A two-helix minibinder against Entamoeba RHO1

A glutamate projecting from a strand offers a negative charge at a site made largely of loops and helices. The site belongs to the putative GTP-binding protein RHO1 from Entamoeba, and the binder is a pair of helices, 67 residues in all.

Target sequence: MEPLNLEKKIVITFTGAPGIGKSQLISVMTSGRFTSQYEPTIQEHYTMKLVEGNNIFNLTIVDTSGSPDYSKLASGAIGNSDCIVVCYCPYIPKSFDRVVEVIKEVRTIADDIPIIVVATKMDLKDDKVTMNKIGKQKIRMVKDLKSELKKSKISGFFETSAISGNSYKEILETAIKYTQKSSLWKKKQ

Starting binder sequence: DAELERIIDDYWNRANRIERNFFATFRRDLAAGASLERLQEVQANRRRLMDQAFRDFIQSMRRWGHQ

Here is the predicted structure of the unmutated complex.
């Protein structure tokens, strides 16, 4: 007997402050293959397929800005999404303050949408000398951010580097898992 | 440490400048009826500039860390 392939469509919107590695993360996730639309938009759209068990997931990935200067553009993308991935850079404390604000904005627009938070640009993590010197500074770092994020009832928290590839599949698998559990997505089915 | 803060602030400001310039250019060119190819070039340029800014940032952080 041939396996049953069920195609499901999921829209995942990535947001966060500029320069935190969001677009590079998306590039690694898609293996460097951009499937941009014929009609380019200021918010880039990518499509990819992910096979999990007997299901084929047709993912639309939307790259948008978490900057308050562009919040109207982000609101439109968020309202059309099944899952939100909010990215920040742990070496740039201002980028975490935007994460909390973006989560509040998402909850205003779509209160039952799953949210995943990703700490990007962990490329320095293997540089023990540099990381030790950072640790001696009194700069707000990742540990404090995890505690604060627990209060926001997120679906997942991940760390990535700009270079590593295969660990990013777990982010997409988690997005798919929580999307399928959400009442909003279930009503669409 | 003032040097560390300067490295981080310089990157943050550079990345935000790249984003602002991208939005302004894309909106202007779209409104002027720019071709699909031109708009894709504007998007690709944003990605290239952001990648370079990140590489410069990591290099600066590594140099600072190993002083």
């Amino acid at each position: 007997m041939e396996p049953l392939n069920l195609e499901k469509k999921i829209v995942i919107t990535f947001t966060g402050a500029p320069g935190i590695g969001k677009s590079q993360l998306i590039s690694v996730m898609t293996s460097g293959r951009f499937t941009s639309q014929y009609e380019p938009t200021i918010q880039e759209h990518y499509t990819m397929k992910l096979v999990e068990g007997n299901n084929i997931f047709n993912l639309t990935i939307v790259d948008t800005s978490g900057s308050p200067d562009y919040s109207k553009l982000a609101s439109g993308a968020i309202g059309n999404s099944d899952c939100i991935v909010v990215c920040y850079c742990p070496y740039i404390p201002k980028s975490f303050d935007r994460v909390v604000e973006v989560i509040k904005e998402v909850r205003t627009i779509a209160d039952d949408i799953p949210i995943i938070v990703v700490a990007t640009k962990m490329d320095l993590k293997d540089d023990k000398v540099t990381m030790n010197k950072i640790g001696k500074q009194k700069i707000r770092m990742v540990k404090d951010l995890k505690s604060e994020l627990k209060k926001s009832k997120i679906s997942g928290f991940f760390e990535t580097s700009a270079i590593s590839g295969n660990s990013y599949k777990e982010i997409l698998e988690t997005a798919i898992k929580y999307t399928q559990k959400s009442s909003l997505w279930k009503k669409k089915q | 440490d003032a040097e560390l803060e300067r490295i981080i602030d310089d990157y943050w400001n550079r990345a935000n400048r790249i984003e602002r310039n991208f939005f302004a250019t894309f909106r202007r060119d779209l409104a002027a009826g720019a071709s699909l190819e031109r708009l894709q070039e504007v998007q690709a340029n944003r990605r290239r500039l952001m990648d370079q800014a990140f590489r410069d940032f990591i290099q600066s952080m590594r140099r600072w860390g190993h002083q």

Structures and outcomes are computed rather than measured, with each change judged by how a structure prediction model scores the interface. Every round is built on, and compared with, the best design so far, called the parent.

1. The substitutions are tyrosine 11 to histidine and phenylalanine 23 to valine, both in helix 1. The tyrosine hydrogen-bonds to the target's Gly19 backbone and touches Ile92, while the phenylalanine lies against Ile42, Ser65 and Tyr70. The variant is superior by the score and becomes the parent. Histidine keeps the Gly19 contacts, valine keeps only Tyr70, and binder Ala15 and Glu19 now meet target Pro18 and Tyr70, respectively. Smaller side chains may let the helix settle closer.

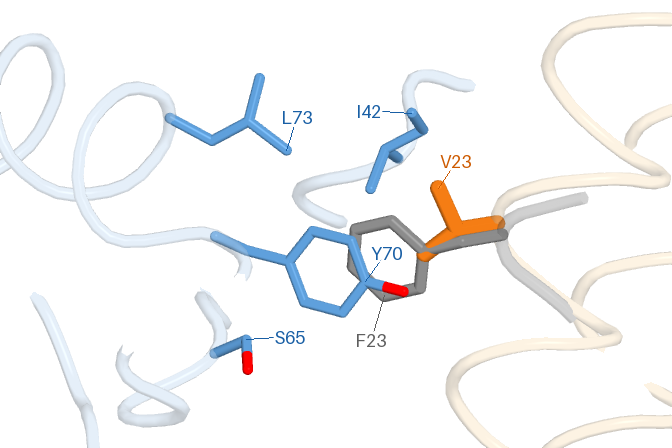
Phenylalanine 23 (old side chain, gray) to valine (new, orange), with target Ile42, Ser65, Tyr70 and Leu73 in blue. Throughout, dashed lines are the polar contacts of just the one model drawn; the text follows the consensus of the predictions, so the two can differ.

2. Helix 2 takes glutamine 40 to phenylalanine and arginine 62 to lysine. The glutamine rests on target Pro40; the arginine bonds to the Asp123 backbone, touches Leu124 and pairs with Asp127. By the score the variant is comparable, and the parent stays. Phenylalanine adds target Glu39, while lysine retains only Leu124, so a gain may offset a loss.

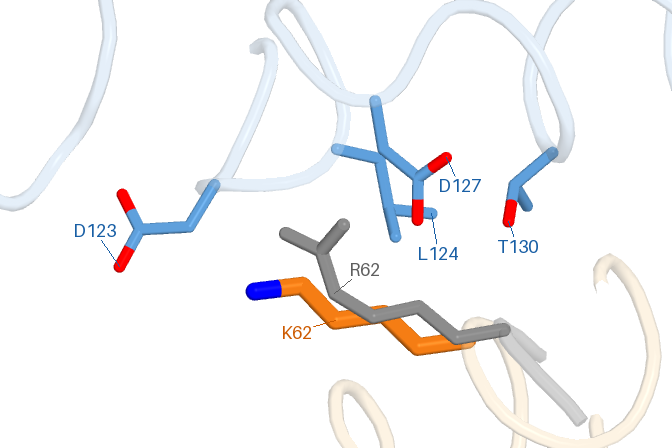
Arginine 62 to lysine, with target Asp123, Leu124 and Asp127.

3. This round changes leucine 4 to valine and phenylalanine 26 to aspartate in helix 1. The leucine touches target Gln137, and the ring covers Pro40, Thr41 and Ile42. The score hardly moves, and neither substitution is kept. Valine has no steady partner, while aspartate touches target Ile42 and hydrogen-bonds to Tyr38, perhaps making up for lost packing.

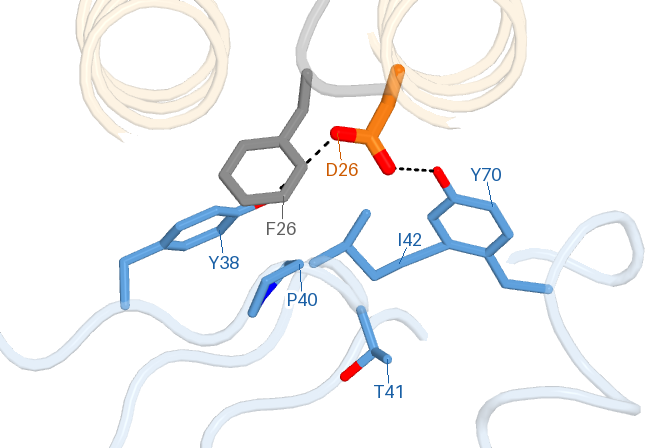
Phenylalanine 26 to aspartate, near target Tyr38, Pro40, Thr41 and Ile42.

4. Histidine 11 to asparagine accompanies arginine 47 to tyrosine. The histidine sits on target Gly19, and the arginine, in helix 2, forms a salt bridge with Glu44. This pair is inferior by the score and is dropped. Asparagine keeps the backbone hydrogen bond without the packing. Tyrosine lies against target Ser23, Phe34 and Glu44 and bonds to Tyr46 and Asp63. These added contacts may not repay the lost charge pair, although the asparagine could also be responsible.

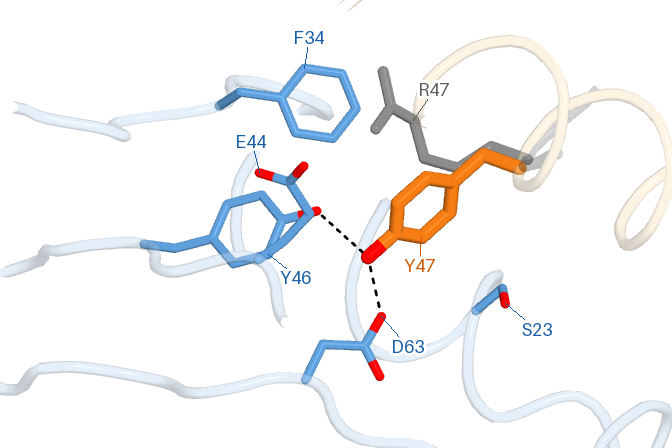
Arginine 47 to tyrosine, among target Ser23, Phe34, Glu44, Tyr46 and Asp63.

5. Phenylalanine 26 to asparagine and leucine 36 to lysine replace two nonpolar residues that share target Pro40, the ring also covering Thr41 and Ile42. The result is about level with the parent, which is retained. Both new side chains only graze target Tyr38, suggesting that the original packing on this loop contributes little.

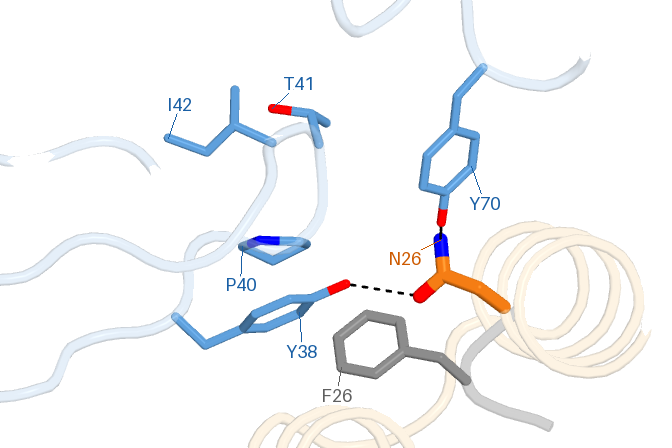
Phenylalanine 26 to asparagine, beside target Tyr38, Pro40, Thr41 and Ile42.

6. In helix 2, the substitutions are glutamine 43 to lysine and tryptophan 64 to glutamine. The original glutamine bonds to the target's Thr41 backbone and touches Glu44; the tryptophan lies on Lys133, Ile134 and Gln137. Superior by the score, the variant becomes the parent. Lysine keeps the Thr41 bond, adds one to the backbone of target Gln43 and forms a salt bridge with Glu44. Binder Gln64 retains only a main-chain bond to target Lys133. An ammonium group suits both backbone carbonyls and a carboxylate, making lysine the likelier cause, though its effect is not isolated.

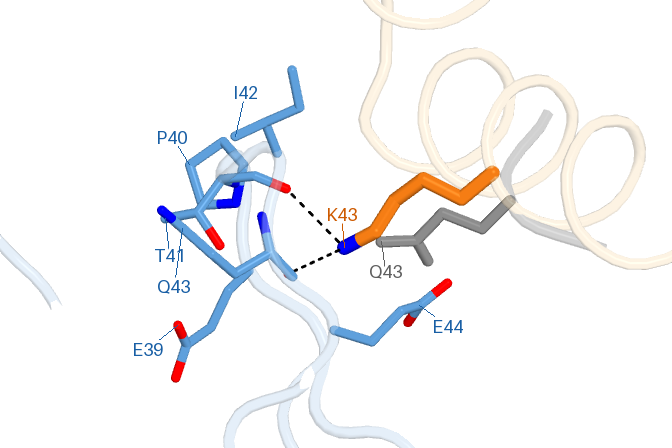
Glutamine 43 to lysine, with target Thr41, Gln43 and Glu44.

7. Tryptophan 12 to aspartate is paired with lysine 43 to serine. The tryptophan, in helix 1, nestles among target Ala17, Ile92, Lys94 and Ser95, and the lysine holds Glu44 and the nearby backbone. The variant proves inferior by the score and is set aside. Aspartate pairs with target Lys94, while serine merely touches Glu44. A single charge pair probably cannot replace the broad indole surface, and serine seems too short for lysine's bonds; either loss could account for the outcome.

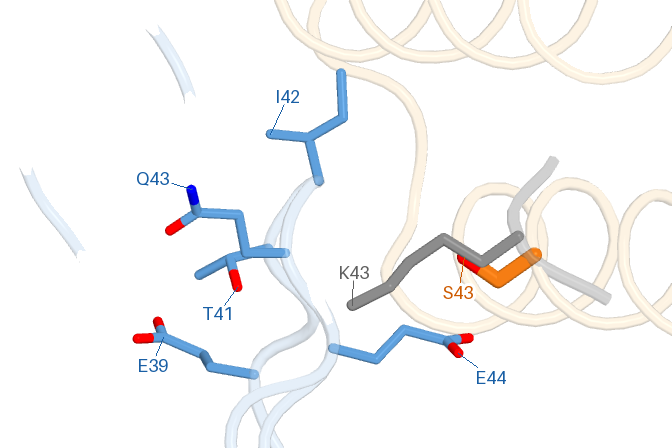
Lysine 43 to serine, with target Thr41, Gln43 and Glu44.

8. Glutamine 59 to glutamate and glycine 65 to alanine alter the far end of helix 2. The glutamine has no steady partner, and the glycine skims target Val129, Thr130 and Lys133. The score is essentially unchanged, so the parent stands. Glutamate stays free of the target, while alanine touches Thr130 and bonds through its backbone to Lys133, contacts that may be too peripheral to matter.

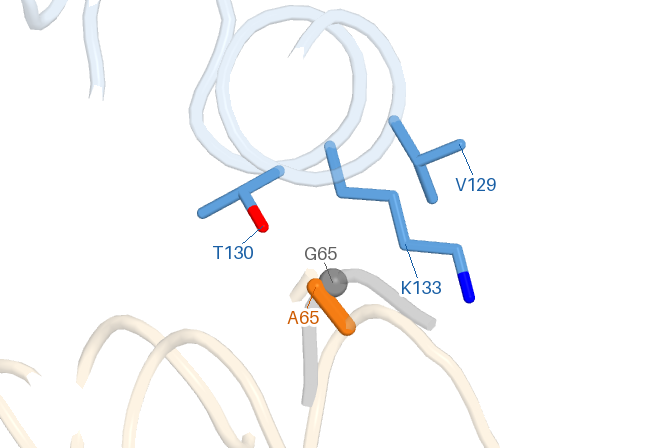
Glycine 65 to alanine, near target Val129, Thr130 and Lys133.

9. Helix 2 receives methionine 50 to tryptophan and histidine 66 to phenylalanine. The methionine lies over target Pro18 and Gly19; the histidine hydrogen-bonds to Asp127 and touches Val129. By the score the result is inferior, and both are discarded. Tryptophan meets only Pro18, and phenylalanine scarcely reaches Asp127 and Val129. A rigid indole may fit the loop less well than a flexible chain, and a phenyl ring cannot supply histidine's hydrogen bond.

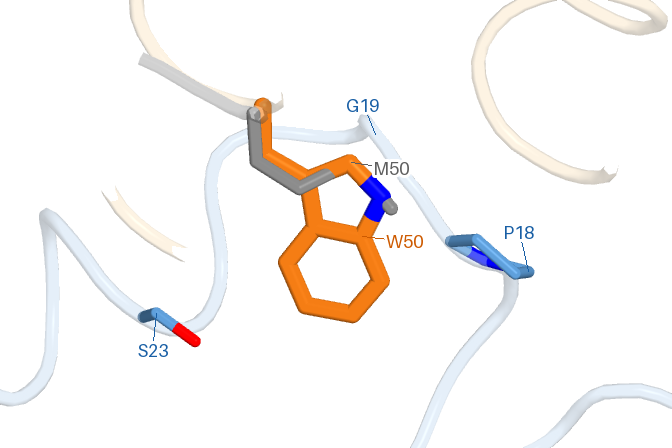
Methionine 50 to tryptophan, with target Pro18, Gly19 and Ser23.

10. Leucine 36 to isoleucine comes with arginine 55 to alanine, both in helix 2. The leucine contacts target Pro40, and the arginine brushes Gln24. Variant and parent score alike, and the parent remains. Isoleucine preserves the Pro40 contact and alanine makes no lasting one, so apparently little of value changes.

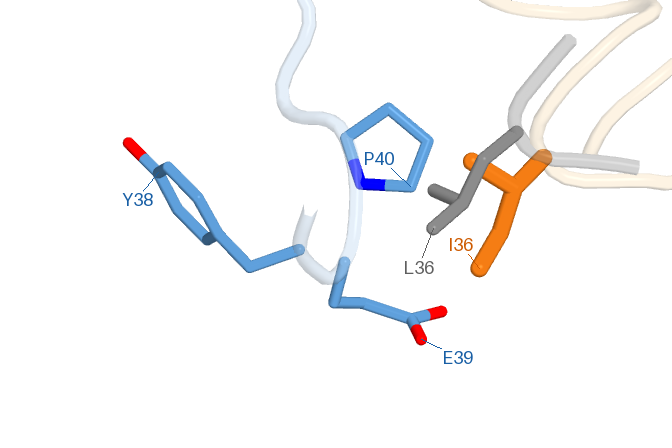
Leucine 36 to isoleucine, beside target Tyr38, Glu39 and Pro40.

11. The substitutions are glutamine 40 to tyrosine and phenylalanine 54 to threonine, again in helix 2. In this parent the glutamine skims target Gln37, Tyr38 and Glu39, and the phenylalanine leans on Lys121. The score is much the same, and neither is carried forward. Tyrosine bonds to the target's Gln37 backbone and rests on Pro40; threonine only grazes Gly19, Gln24 and Met122. Either the lost ring is dispensable or the new one compensates.

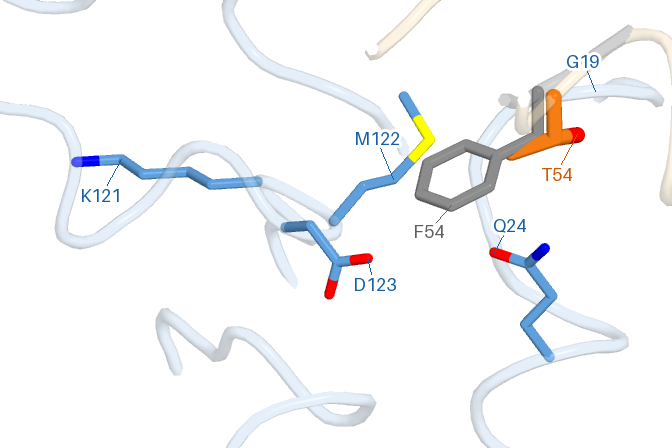
Phenylalanine 54 to threonine, near target Gly19, Gln24, Lys121 and Met122.

12. Methionine 61 to histidine joins glycine 65 to glutamate. The methionine, late in helix 2, contacts target Leu124 and Ile134, and the glycine lightly touches Val129, Thr130 and Lys133. With a comparable score, the variant leaves the parent in place. Histidine shifts to target Met122 and Thr130, while glutamate touches Val129, bonds to the Asp126 backbone and makes a main-chain bond to Lys133. The new contacts seem to be worth about as much as the old.

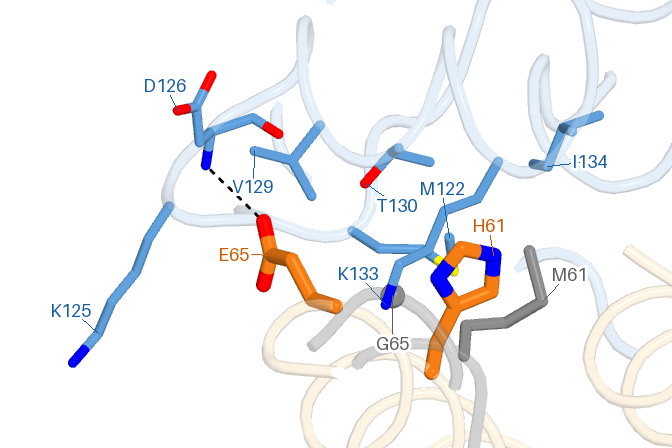
Methionine 61 to histidine and glycine 65 to glutamate, with target Met122, Asp126, Val129, Thr130, Lys133 and Ile134.

13. This round tries asparagine 16 to valine and methionine 61 to tyrosine. The asparagine, in helix 1, grazes target Pro18 and Ser67; the methionine lies on Leu124 and Ile134. No clear difference appears in the score, and the parent is kept. Valine just reaches Pro18, while tyrosine spreads over target Tyr91, Met122, Leu124 and Thr130. Position 61 appears to accommodate rings without profiting from them.

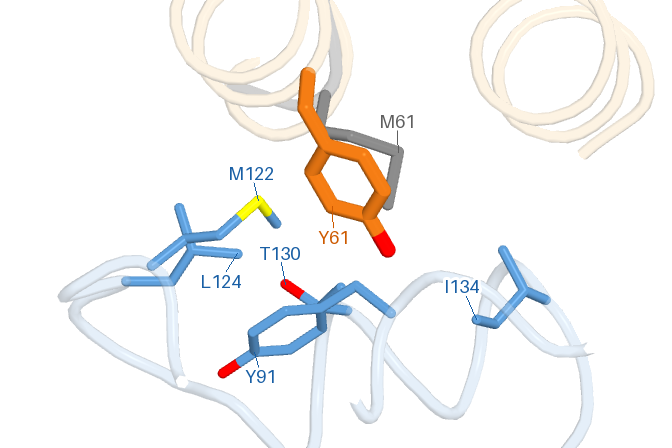
Methionine 61 to tyrosine, among target Tyr91, Met122, Leu124, Thr130 and Ile134.

14. Arginine 20 to tryptophan and aspartate 51 to glutamate place one substitution in each helix. The arginine has slight contact with target Asp69 and Tyr70, as the aspartate does with Gln24. The pair is roughly neutral by the score and is not adopted. Tryptophan only brushes Tyr70 and glutamate Gln24, consistent with positions on the rim of the interface.

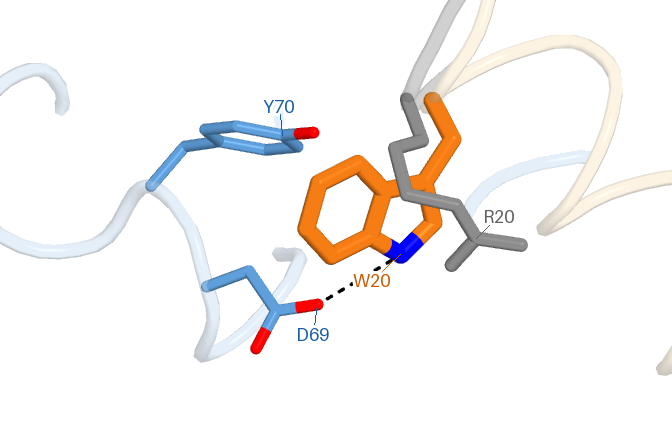
Arginine 20 to tryptophan, beside target Asp69 and Tyr70.

15. Arginine 27 to leucine, in helix 1, is combined with phenylalanine 54 to isoleucine. The arginine rests on target Leu73 and the phenylalanine on Lys121. This variant is superior by the score, and both substitutions are kept. Leucine stays on Leu73 and isoleucine meets Gly19. Binder Phe57 gains contact with target Tyr91, while binder His11 loses its packing against Gly19 but keeps the hydrogen bond. Leucine may better match a nonpolar partner, and isoleucine may fit against the loop as the smaller, polar threonine does not; their shares cannot be separated.

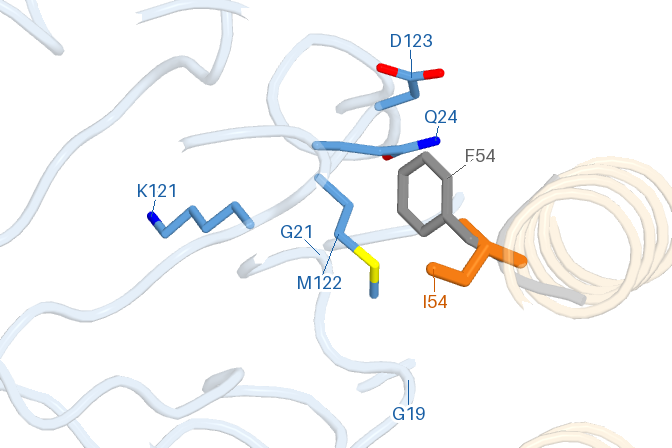
Phenylalanine 54 to isoleucine, near target Gly19, Gly21, Gln24 and Lys121.

The best design is that of round 15, which also carries the substitutions of rounds 1 and 6. It is far superior to the start by the score, and its interface is predicted with confidence.

Final binder sequence: DAELERIIDDHWNRANRIERNFVATFLRDLAAGASLERLQEVKANRRRLMDQAIRDFIQSMRRQGHQ

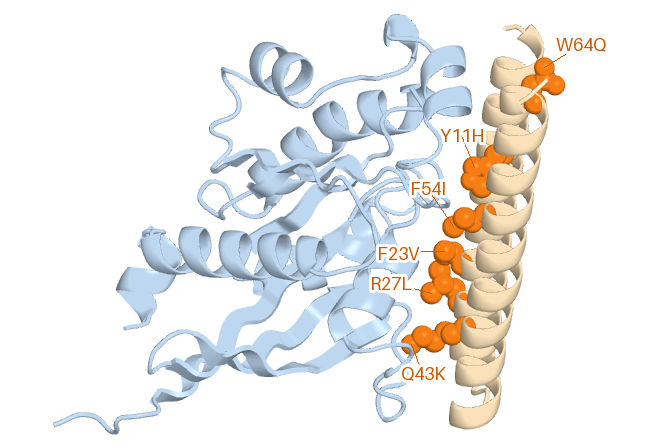
The whole final complex, with the target pale blue, the binder pale orange and side chains that differ from the start as orange spheres.

The predictions favor long, positively charged side chains facing target Glu44. Binder Lys43 and Arg47 both pair with it, and the lysine also bonds to the neighboring backbone. Around target Pro18 and Gly19 they favor moderate size: a hydrogen-bonding histidine at binder position 11, a flexible methionine at 50 and an aliphatic isoleucine at 54. Valine at 23 and leucine at 27 offer similarly modest nonpolar surfaces to target Tyr70 and Leu73. The preferred designs also keep the broad ring of binder Trp12 against target Ile92 and Lys94, and the hydrogen bond from binder His66 to target Asp127.

Because the substitutions come in pairs, each of these assignments is an inference. Binder positions 26, 36, 40, 61 and 65 each tolerate more than one replacement, and extra contacts alone do not reliably improve predicted binding. The predictions argue against removing the positive charges at 43 and 47, trading the ring at 12 for a small acid, shortening histidine to asparagine at 11, placing a bulky ring at 50 or giving up the hydrogen bond at 66.